# Side-chain substitutions in a minibinder against a CotB mutant

The target is a CotB mutant from Cyanobacteriota: MTSMPESQPLPDPEALREAIGSGDPMRALPSLARLREFPSTDDDALVVPLLILGSEQSAFVVRSLSCSGLGMRRNEQGWAVLTRLVSADEDANVRAEAANALASFGVERSWTLLRERFVVDDAWLVRCSILSAFAEDPSINPAWLLDLAQLAINDGDGTVRVGGAEILGRLVHDSAPQAAEARALLQELQRDGDHRVVAAALNGLQS

The starting design is a 72-residue minibinder: MLSKEDAEELFKRYKKRYKFIERHAESDDDDDDDEDEEIREKLMFIFELLKEQSEELADEIDEVIEILKKLS

Folding the sequences together gives this model.
Amino acid sequence: MTSMPESQPLPDPEALREAIGSGDPMRALPSLARLREFPSTDDDALVVPLLILGSEQSAFVVRSLSCSGLGMRRNEQGWAVLTRLVSADEDANVRAEAANALASFGVERSWTLLRERFVVDDAWLVRCSILSAFAEDPSINPAWLLDLAQLAINDGDGTVRVGGAEILGRLVHDSAPQAAEARALLQELQRDGDHRVVAAALNGLQS
Amino acid sequence: MLSKEDAEELFKRYKKRYKFIERHAESDDDDDDDEDEEIREKLMFIFELLKEQSEELADEIDEVIEILKKLS
Repeated sequence: MTSMPESQPLPDPEALREAIGSGDPMRALPSLARLREFPSTDDDALVVPLLILGSEQSAFVVRSLSCSGLGMRRNEQGWAVLTRLVSADEDANVRAEAANALASFGVERSWTLLRERFVVDDAWLVRCSILSAFAEDPSINPAWLLDLAQLAINDGDGTVRVGGAEILGRLVHDSAPQAAEARALLQELQRDGDHRVVAAALNGLQS
Repeated sequence: MLSKEDAEELFKRYKKRYKFIERHAESDDDDDDDEDEEIREKLMFIFELLKEQSEELADEIDEVIEILKKLS
């Protein structure tokens, strides 16, 4: 018998907690995703504590997804957890997602922390993630973009240097106050040993 | 099983990381091979989990997994 489309009741909080804390990513993943269904008024008592529980699990995928959720809810407890994870988690995927989540709280709030993480993190994936998180903000202070790009173009990793060159190209394209310095740096990057960096520099000079 | 909306959101979030890896694989620098392999394998693991959770996106996710397998 076909009835009216079934309404989707909110998941049982106890079932969510059991799945998220189970040690089984196949159970935890759907439960973490369904936390989006709860209103923001449930953050303090339910959603954020469950995301924090997920951030403590042994499976990196559960911790990573929990970081994503904390970035979407933007609760003060989540900020503290993400700050710890971005510096202390052993897994580069988790640190990268913690950085993304911190940036979603706001560029101005996260700038000092994430700039320092860019300098010290040894994983190129994390450094690229930080570049991307800031470059995606159309209203970021262009002086901060130049600062970050200068760090990135001196990075040992060519893909990170490509990201730096792309940021410099954006500064030129946008006619930012820093455009003249950005152009000079792009001209220097034409001598980079990585052909992808040279290509990005040439592309930025054409904008 | 994830709803289509949940699966699409998660896929979109992790596809950004796949793009970093794809770009990184274009590098002439060979001395990152072990680190890159670990990162690639972990991202493939995430996509395999997402594939198992969504029949509607399984084919699209599988295309990304196959590309990741071909990267060194």

The binder lays two helices across a largely helical site. On the target, Met26, Leu29, Pro30, Ala33, Phe60, Val61 and Leu65 offer nonpolar surface, as do Trp124 and Leu125 further along. Polar and charged residues, including Arg36, Ser64, Asn93, Glu97 and Glu166, lie between and around these patches.

All structures and binding effects described here are computed, not measured. Each mutant is built on the best design so far, the current lead, and compared with it.

## Arg17→Leu, Ile46→Arg and Glu52→Gln

This mutant is predicted to be severely damaging. In the starting design, Arg17 forms a salt bridge with the target's Glu97, Ile46 rests on its Phe60 and Val61, and Glu52 touches its Met26. The mutant cannot be placed reliably, so its contacts are unknown. Forcing a charge onto the nonpolar patch at binder position 46 is a plausible cause.

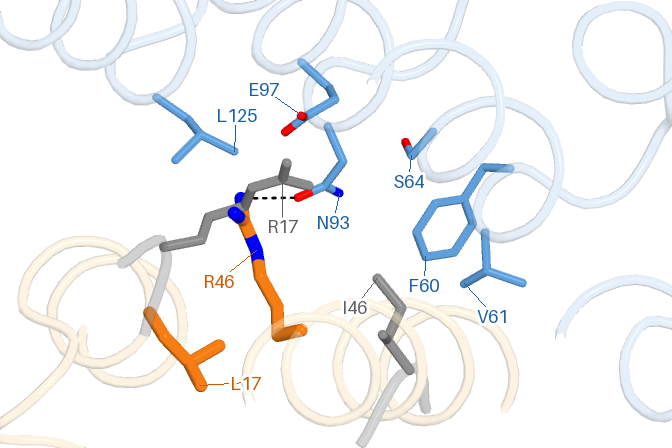
Arg17→Leu and Ile46→Arg near the target's Phe60, Val61 and Glu97, with old side chains gray, new ones orange and target residues blue. Throughout, dashed lines are the polar contacts of just the one model drawn; the description keeps to bonds found in a majority of the models.

## Asp6→Ser and Arg17→Gln

Predicted affinity rises, and this mutant becomes the current lead. Ser6 gives up the aspartate's salt bridge to the target's Arg36 and hydrogen-bonds to its Glu37, while the binder's Glu9 pairs with Arg36 instead. Gln17 replaces the salt bridge to the target's Glu97 with a hydrogen bond and stays against Leu125. Neutral polar groups appear sufficient here, though either substitution could account for the gain.

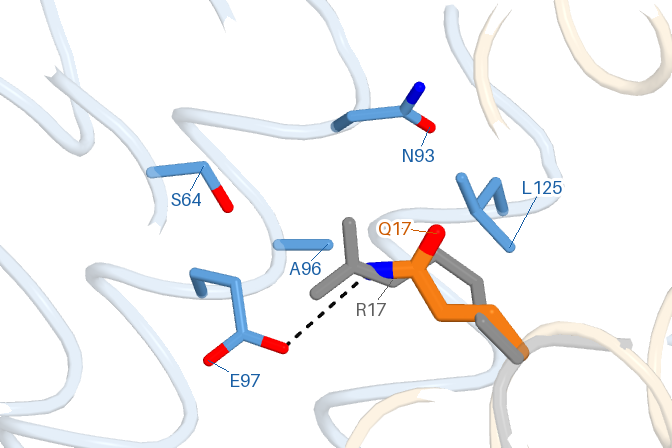
Arg17→Gln beside the target's Asn93, Glu97 and Leu125.

## Arg13→Glu

This charge reversal is predicted to be advantageous and is carried forward. In the current lead, Arg13 hydrogen-bonds to the target's Ser68 but sits near its positively charged Arg36. Glu13 keeps the Ser68 bond and adds another to Asn100. It has a like-charged neighbor of its own, the target's Glu97, so the inference is that relief from Arg36 and the new pairing outweigh that cost.

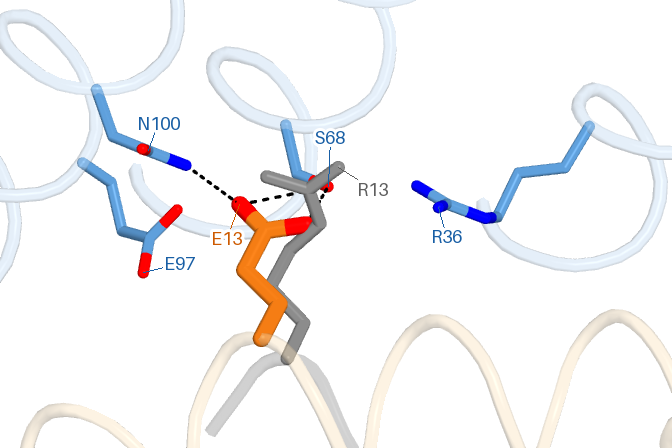
Arg13→Glu among the target's Arg36, Ser68, Glu97 and Asn100.

## Phe20→Leu, Ile46→Leu and Gln53→Asn

Together these substitutions are predicted to be helpful, and all enter the lead. Leu20 retains the target's Trp124, Leu125 and Cys128 but not Ser129 or Ser132. Leu46 keeps Val61 without Phe60, and Asn53 keeps Leu29 without Pro30. Each residue touches less of the target than before, so the contacts do not explain the improvement.

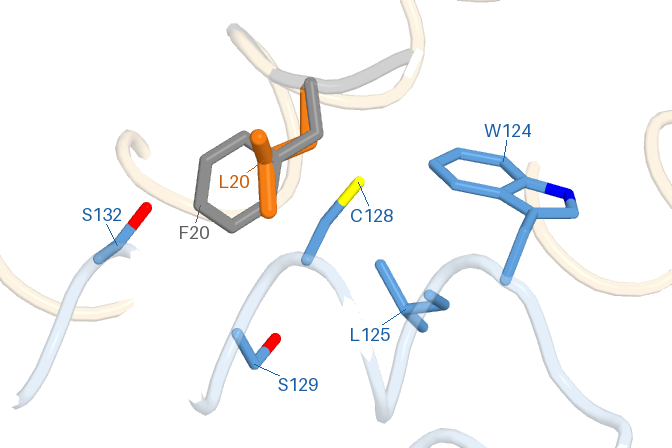
Phe20→Leu against the target's Trp124, Leu125 and Cys128.

## Leu2→Trp, Ser6→Tyr and Lys16→His

With these substitutions, predicted affinity falls sharply. Leu2 covers the target's Leu29, Pro30 and Ala33, whereas Trp2 reaches only Ala33. Tyr6 presses on the target's Ala33 and Arg36, and His16 exchanges a salt bridge with Glu136 for a hydrogen bond to Ser132. The aromatic rings may be too bulky to let the binder's N-terminus settle, and its Ser3 does lose a bond to the target's Glu37.

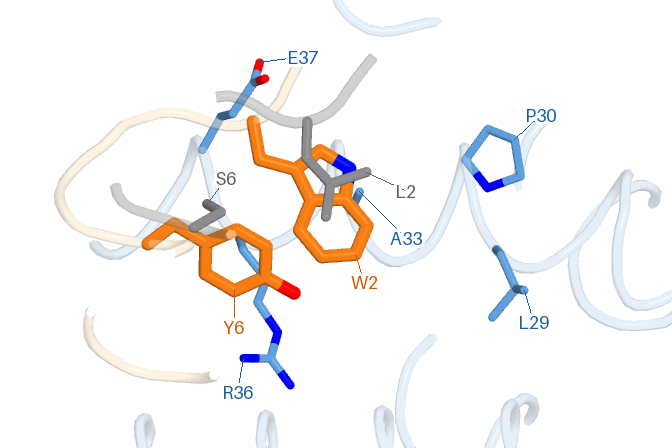
Leu2→Trp and Ser6→Tyr near the target's Leu29, Pro30, Ala33 and Arg36.

## Lys42→Arg, Leu49→Tyr and Leu50→Gly

The combination is predicted to be very harmful. Arg42 preserves the lysine's salt bridge to the target's Asp91. Tyr49, however, leaves the target's Met26 and Val61 and lies on Leu29 and Pro30, which the binder's Leu2 no longer contacts. Gly50 loses a glancing contact with Leu29, and glycine tends to weaken helices. Displaced packing and a looser helix could both contribute.

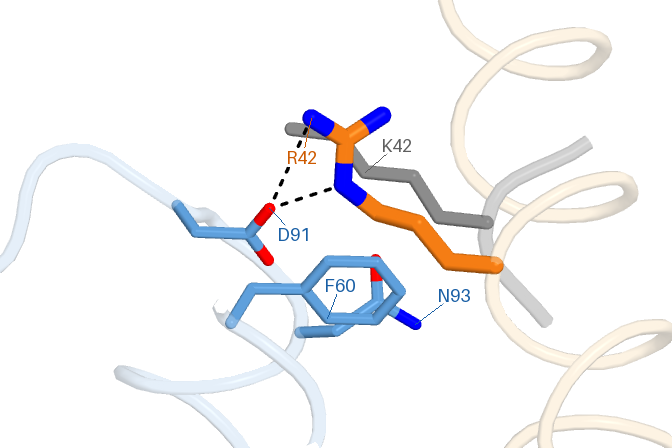
Lys42→Arg beside the target's Phe60, Asp91 and Asn93.

## Leu50→Tyr

Even alone, this substitution is predicted to be strongly damaging. Both leucine and tyrosine merely graze the target's Leu29, but the binder's Leu2 again loses the target's Leu29 and Pro30, and its Arg23 loses Val162. The effect is probably indirect: Leu50 may support the binder's own packing in a way that neither a large ring nor glycine reproduces.

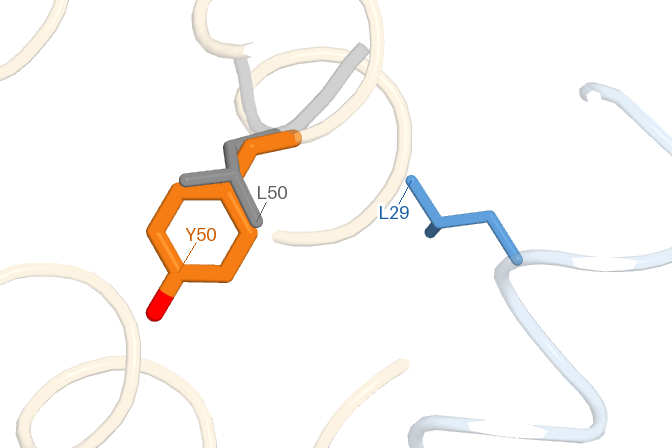
Leu50→Tyr near the target's Leu29.

## Asp29→Glu

This loop substitution is predicted to be harmless but brings no gain, so it is not kept. The binder's Asp29 has no persistent partner. The longer Glu29 reaches the target's Arg161 to form a salt bridge, but also approaches its Asp194. Attraction and repulsion may cancel, and an exposed ion pair is often worth little.

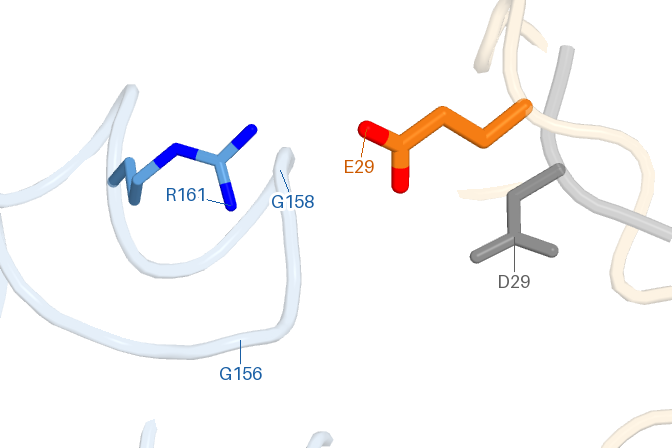
Asp29→Glu near the target's Gly156, Gly158 and Arg161.

## Leu2→Ile, Leu10→Ile and Glu52→Ala

Predicted affinity rises with this set, which becomes the current lead. Ile2 holds the same target residues as leucine: Leu29, Pro30 and Ala33. Ile10 adds the target's Ala33 to its contacts with Arg36 and Leu65, and Ala52 settles against Met26, which the glutamate only brushed. Closer nonpolar packing is a reasonable explanation, although the shares cannot be separated. The gain comes despite the loss of the salt bridge from the binder's Lys16 to the target's Glu136.

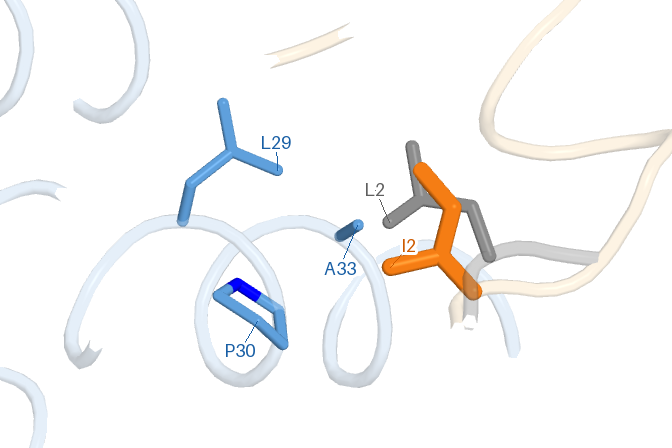
Leu2→Ile on the target's Leu29, Pro30 and Ala33.

## Gln17→Met, Leu20→Ile and Leu49→Ile

These substitutions are predicted to be tolerated, leaving the lead unchanged. Met17 lies against the target's Asn93 and Leu125 without the glutamine's hydrogen bonds to Asn93. Ile20 trades the target's Leu125 for Trp124, and Ile49 adds Leu29 to Pro25, Met26 and Val61. These positions seem to accept side chains of similar size, and the bonds from Gln17 appear replaceable, at least in this combination.

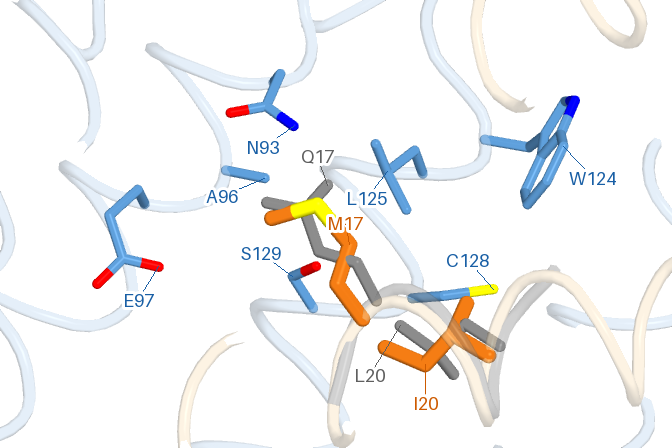
Gln17→Met and Leu20→Ile near the target's Asn93, Trp124, Leu125 and Cys128.

## Arg23→Asp, Phe45→Arg and Asn53→Asp

This mutant is predicted to be harmful. Asp23 keeps a backbone hydrogen bond to the target's Arg196 but loses the arginine's salt bridge to Glu166 and its contact with Thr159. Arg45 abandons the target's Pro25, Phe60 and Val61, which the phenylalanine covered, and Asp53 only skims Leu29 and its neighbors. Each new charge seems poorly matched to its surroundings, so the cost may be shared.

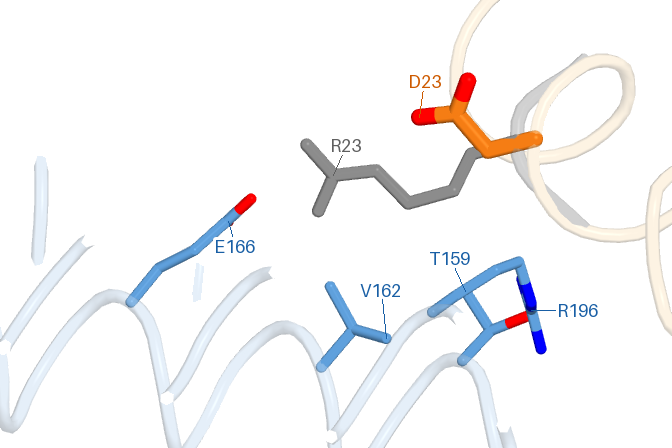
Arg23→Asp near the target's Thr159, Val162, Glu166 and Arg196.

## Glu9→Asp, Glu35→Arg and Leu43→Ile

Predicted affinity is essentially unchanged, and the current lead stands. Asp9 maintains the salt bridge to the target's Arg36, suggesting that either acid serves. Arg35 forms a salt bridge and a hydrogen bond with the target's Asp122, which the glutamate scarcely reached. Ile43, like leucine, remains marginal to the target's Asn93. Again, an added peripheral ion pair yields no evident net benefit.

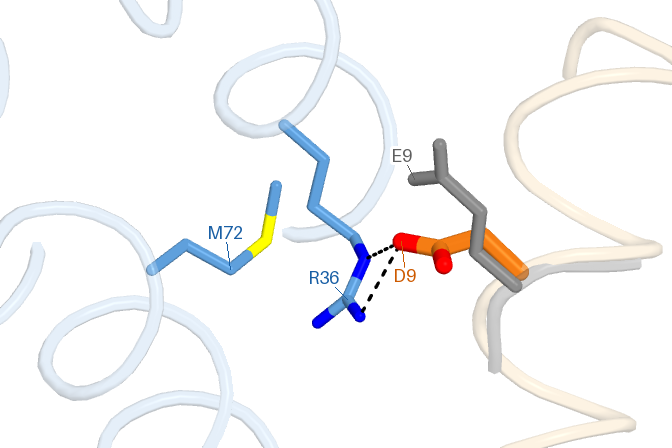
Glu9→Asp beside the target's Arg36 and Met72.

## Tyr14→Ser, Asp28→Asn and Leu46→Ile

In this mutant, predicted affinity falls. Tyr14 lies against the target's Ser64, Leu65 and Glu97, hydrogen-bonding to the Ser64 side chain and the backbone of Ser64 and Leu65. Ser14 is too short to keep any of this. Asn28 loses the aspartate's bond to the target's His195, while Ile46 regains Phe60. Removing the tyrosine is the likeliest cause, though it is not tested alone.

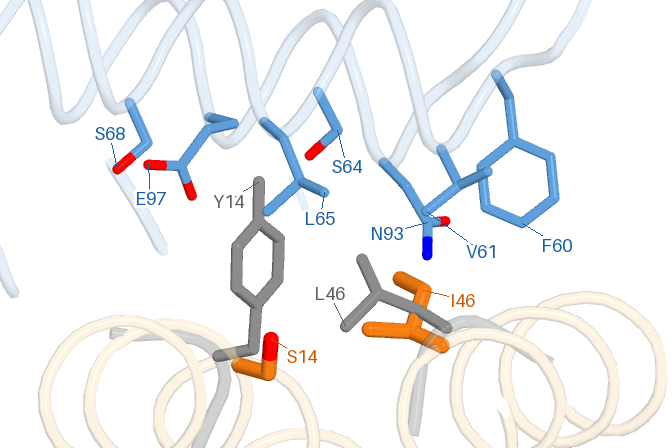
Tyr14→Ser and Leu46→Ile near the target's Phe60, Val61, Ser64 and Leu65.

## Tyr14→Trp and Asn53→Tyr

The pair is predicted to be damaging. Trp14 touches only the target's Val61 and makes none of the tyrosine's hydrogen bonds. Tyr53 spreads over the target's Met26, Leu29 and Pro30 and bonds to the Met26 backbone, while the binder's Ala52 loses Met26. Taken with the serine mutant, this suggests that position 14 needs a ring and hydroxyl together, as tyrosine supplies.

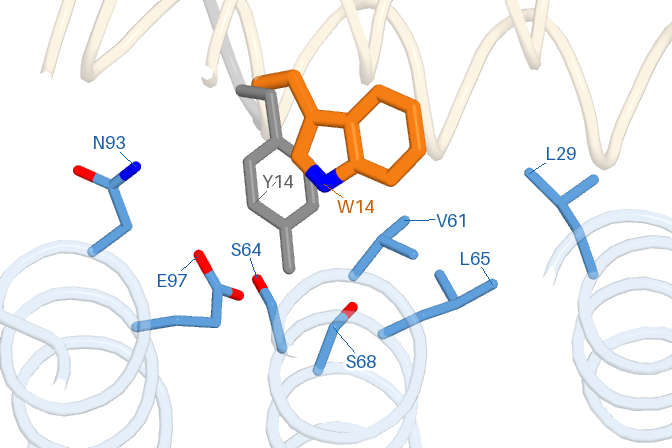
Tyr14→Trp near the target's Val61, Ser64, Leu65 and Glu97.

## Ile21→Tyr, Asp36→Tyr and Leu43→Asn

A steep fall in predicted affinity accompanies these substitutions. Tyr21 keeps the target's Trp124 and adds Leu125 and a hydrogen bond to Asn93, but Tyr36 forfeits the aspartate's bond to Trp124. Asn43 has only faint target contacts and may weaken the binder's own nonpolar packing. Far away, the binder's Ile2 slips off the target's Leu29 and Pro30, hinting at a wider shift in fit.

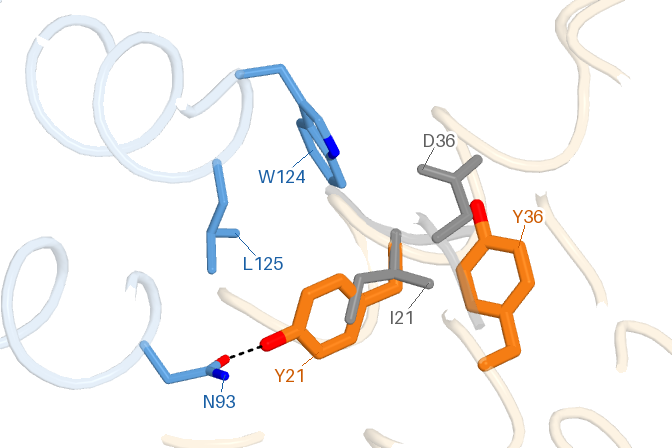
Ile21→Tyr and Asp36→Tyr near the target's Asn93, Trp124 and Leu125.

## Asp28→Glu and Phe45→Tyr

This pair is predicted to be tolerated, with no advantage over the current lead. Glu28 touches the target's His195 without the aspartate's hydrogen bond. Tyr45 loses the target's Pro25 but still covers Phe60 and Val61. Given the earlier arginine mutant, keeping a ring on this patch may matter more than which ring it is.

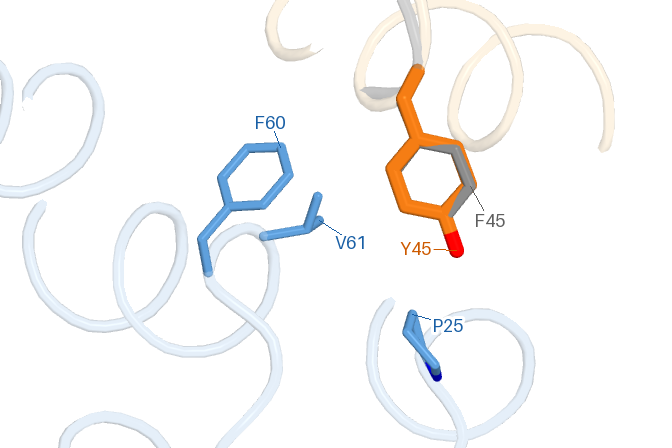
Phe45→Tyr by the target's Pro25, Phe60 and Val61.

## Leu20→Tyr, Asp32→Asn and Asp36→Gly

These substitutions are predicted to be harmful. Tyr20 hydrogen-bonds to the target's Ser132 and Cys128 backbone but leaves Leu125 and Ser129. Asn32 removes a like-charge encounter with the target's Asp157. Gly36 cannot bond to the target's Trp124, and the binder's Ile21 loses that ring too. A weaker hold around Trp124 plausibly outweighs the new polar contacts.

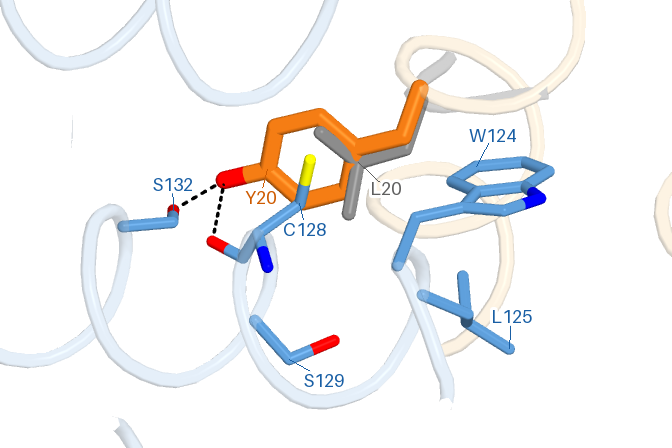
Leu20→Tyr among the target's Trp124, Leu125, Cys128 and Ser132.

## The best design and what the target favors

The best design overall is the lead formed by Leu2→Ile, Leu10→Ile and Glu52→Ala. It also carries Asp6→Ser, Arg13→Glu, Arg17→Gln, Phe20→Leu, Ile46→Leu and Gln53→Asn. Its predicted affinity is far higher than that of the starting design, and its interface is modelled with confidence.

Its sequence is: MISKESAEEIFKEYKKQYKLIERHAESDDDDDDDEDEEIREKLMFLFELLKANSEELADEIDEVIEILKKLS

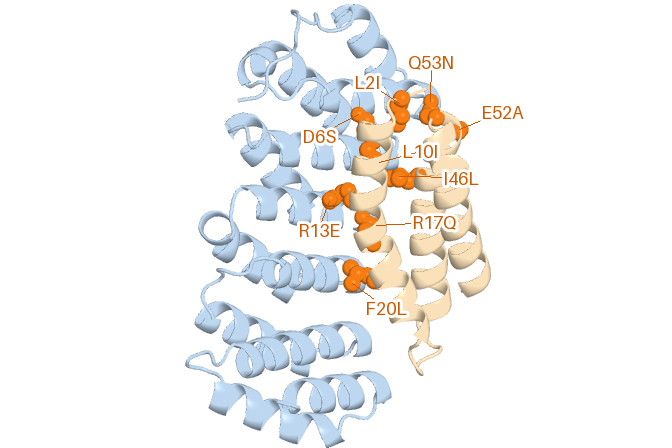
The final complex, with the target pale blue, the binder pale orange and side chains that differ from the start as orange spheres.

The predictions favor medium-sized aliphatic side chains at binder positions 2, 10, 46 and 49, covering the target's nonpolar surface from Pro25 to Ala33 and at Val61 and Leu65. Position 45 suits an aromatic ring on the target's Phe60 and Val61, and alanine fits at 52. Around the target's Trp124 and Leu125, they favor leucine or isoleucine at binder position 20, along with Ile21, Ile39 and a hydrogen bond from Asp36.

Among the binder's polar residues, they favor Tyr14 against the target's Ser64 and Leu65, an acid at 9 facing Arg36, glutamate over arginine at 13, and neutral residues at 6 and 17. The binder's Arg23 and Lys42 complement the target's Glu166 and Asp91.

The predictions argue against arginine at binder positions 45 and 46, bulky rings at 2 and 6, and replacing Tyr14, Asp36 or Leu50, although only Leu50 among these is changed in isolation. Added peripheral salt bridges offer little, and every severely weakened mutant that can be modelled loses the packing of binder position 2 on the target's Leu29 and Pro30.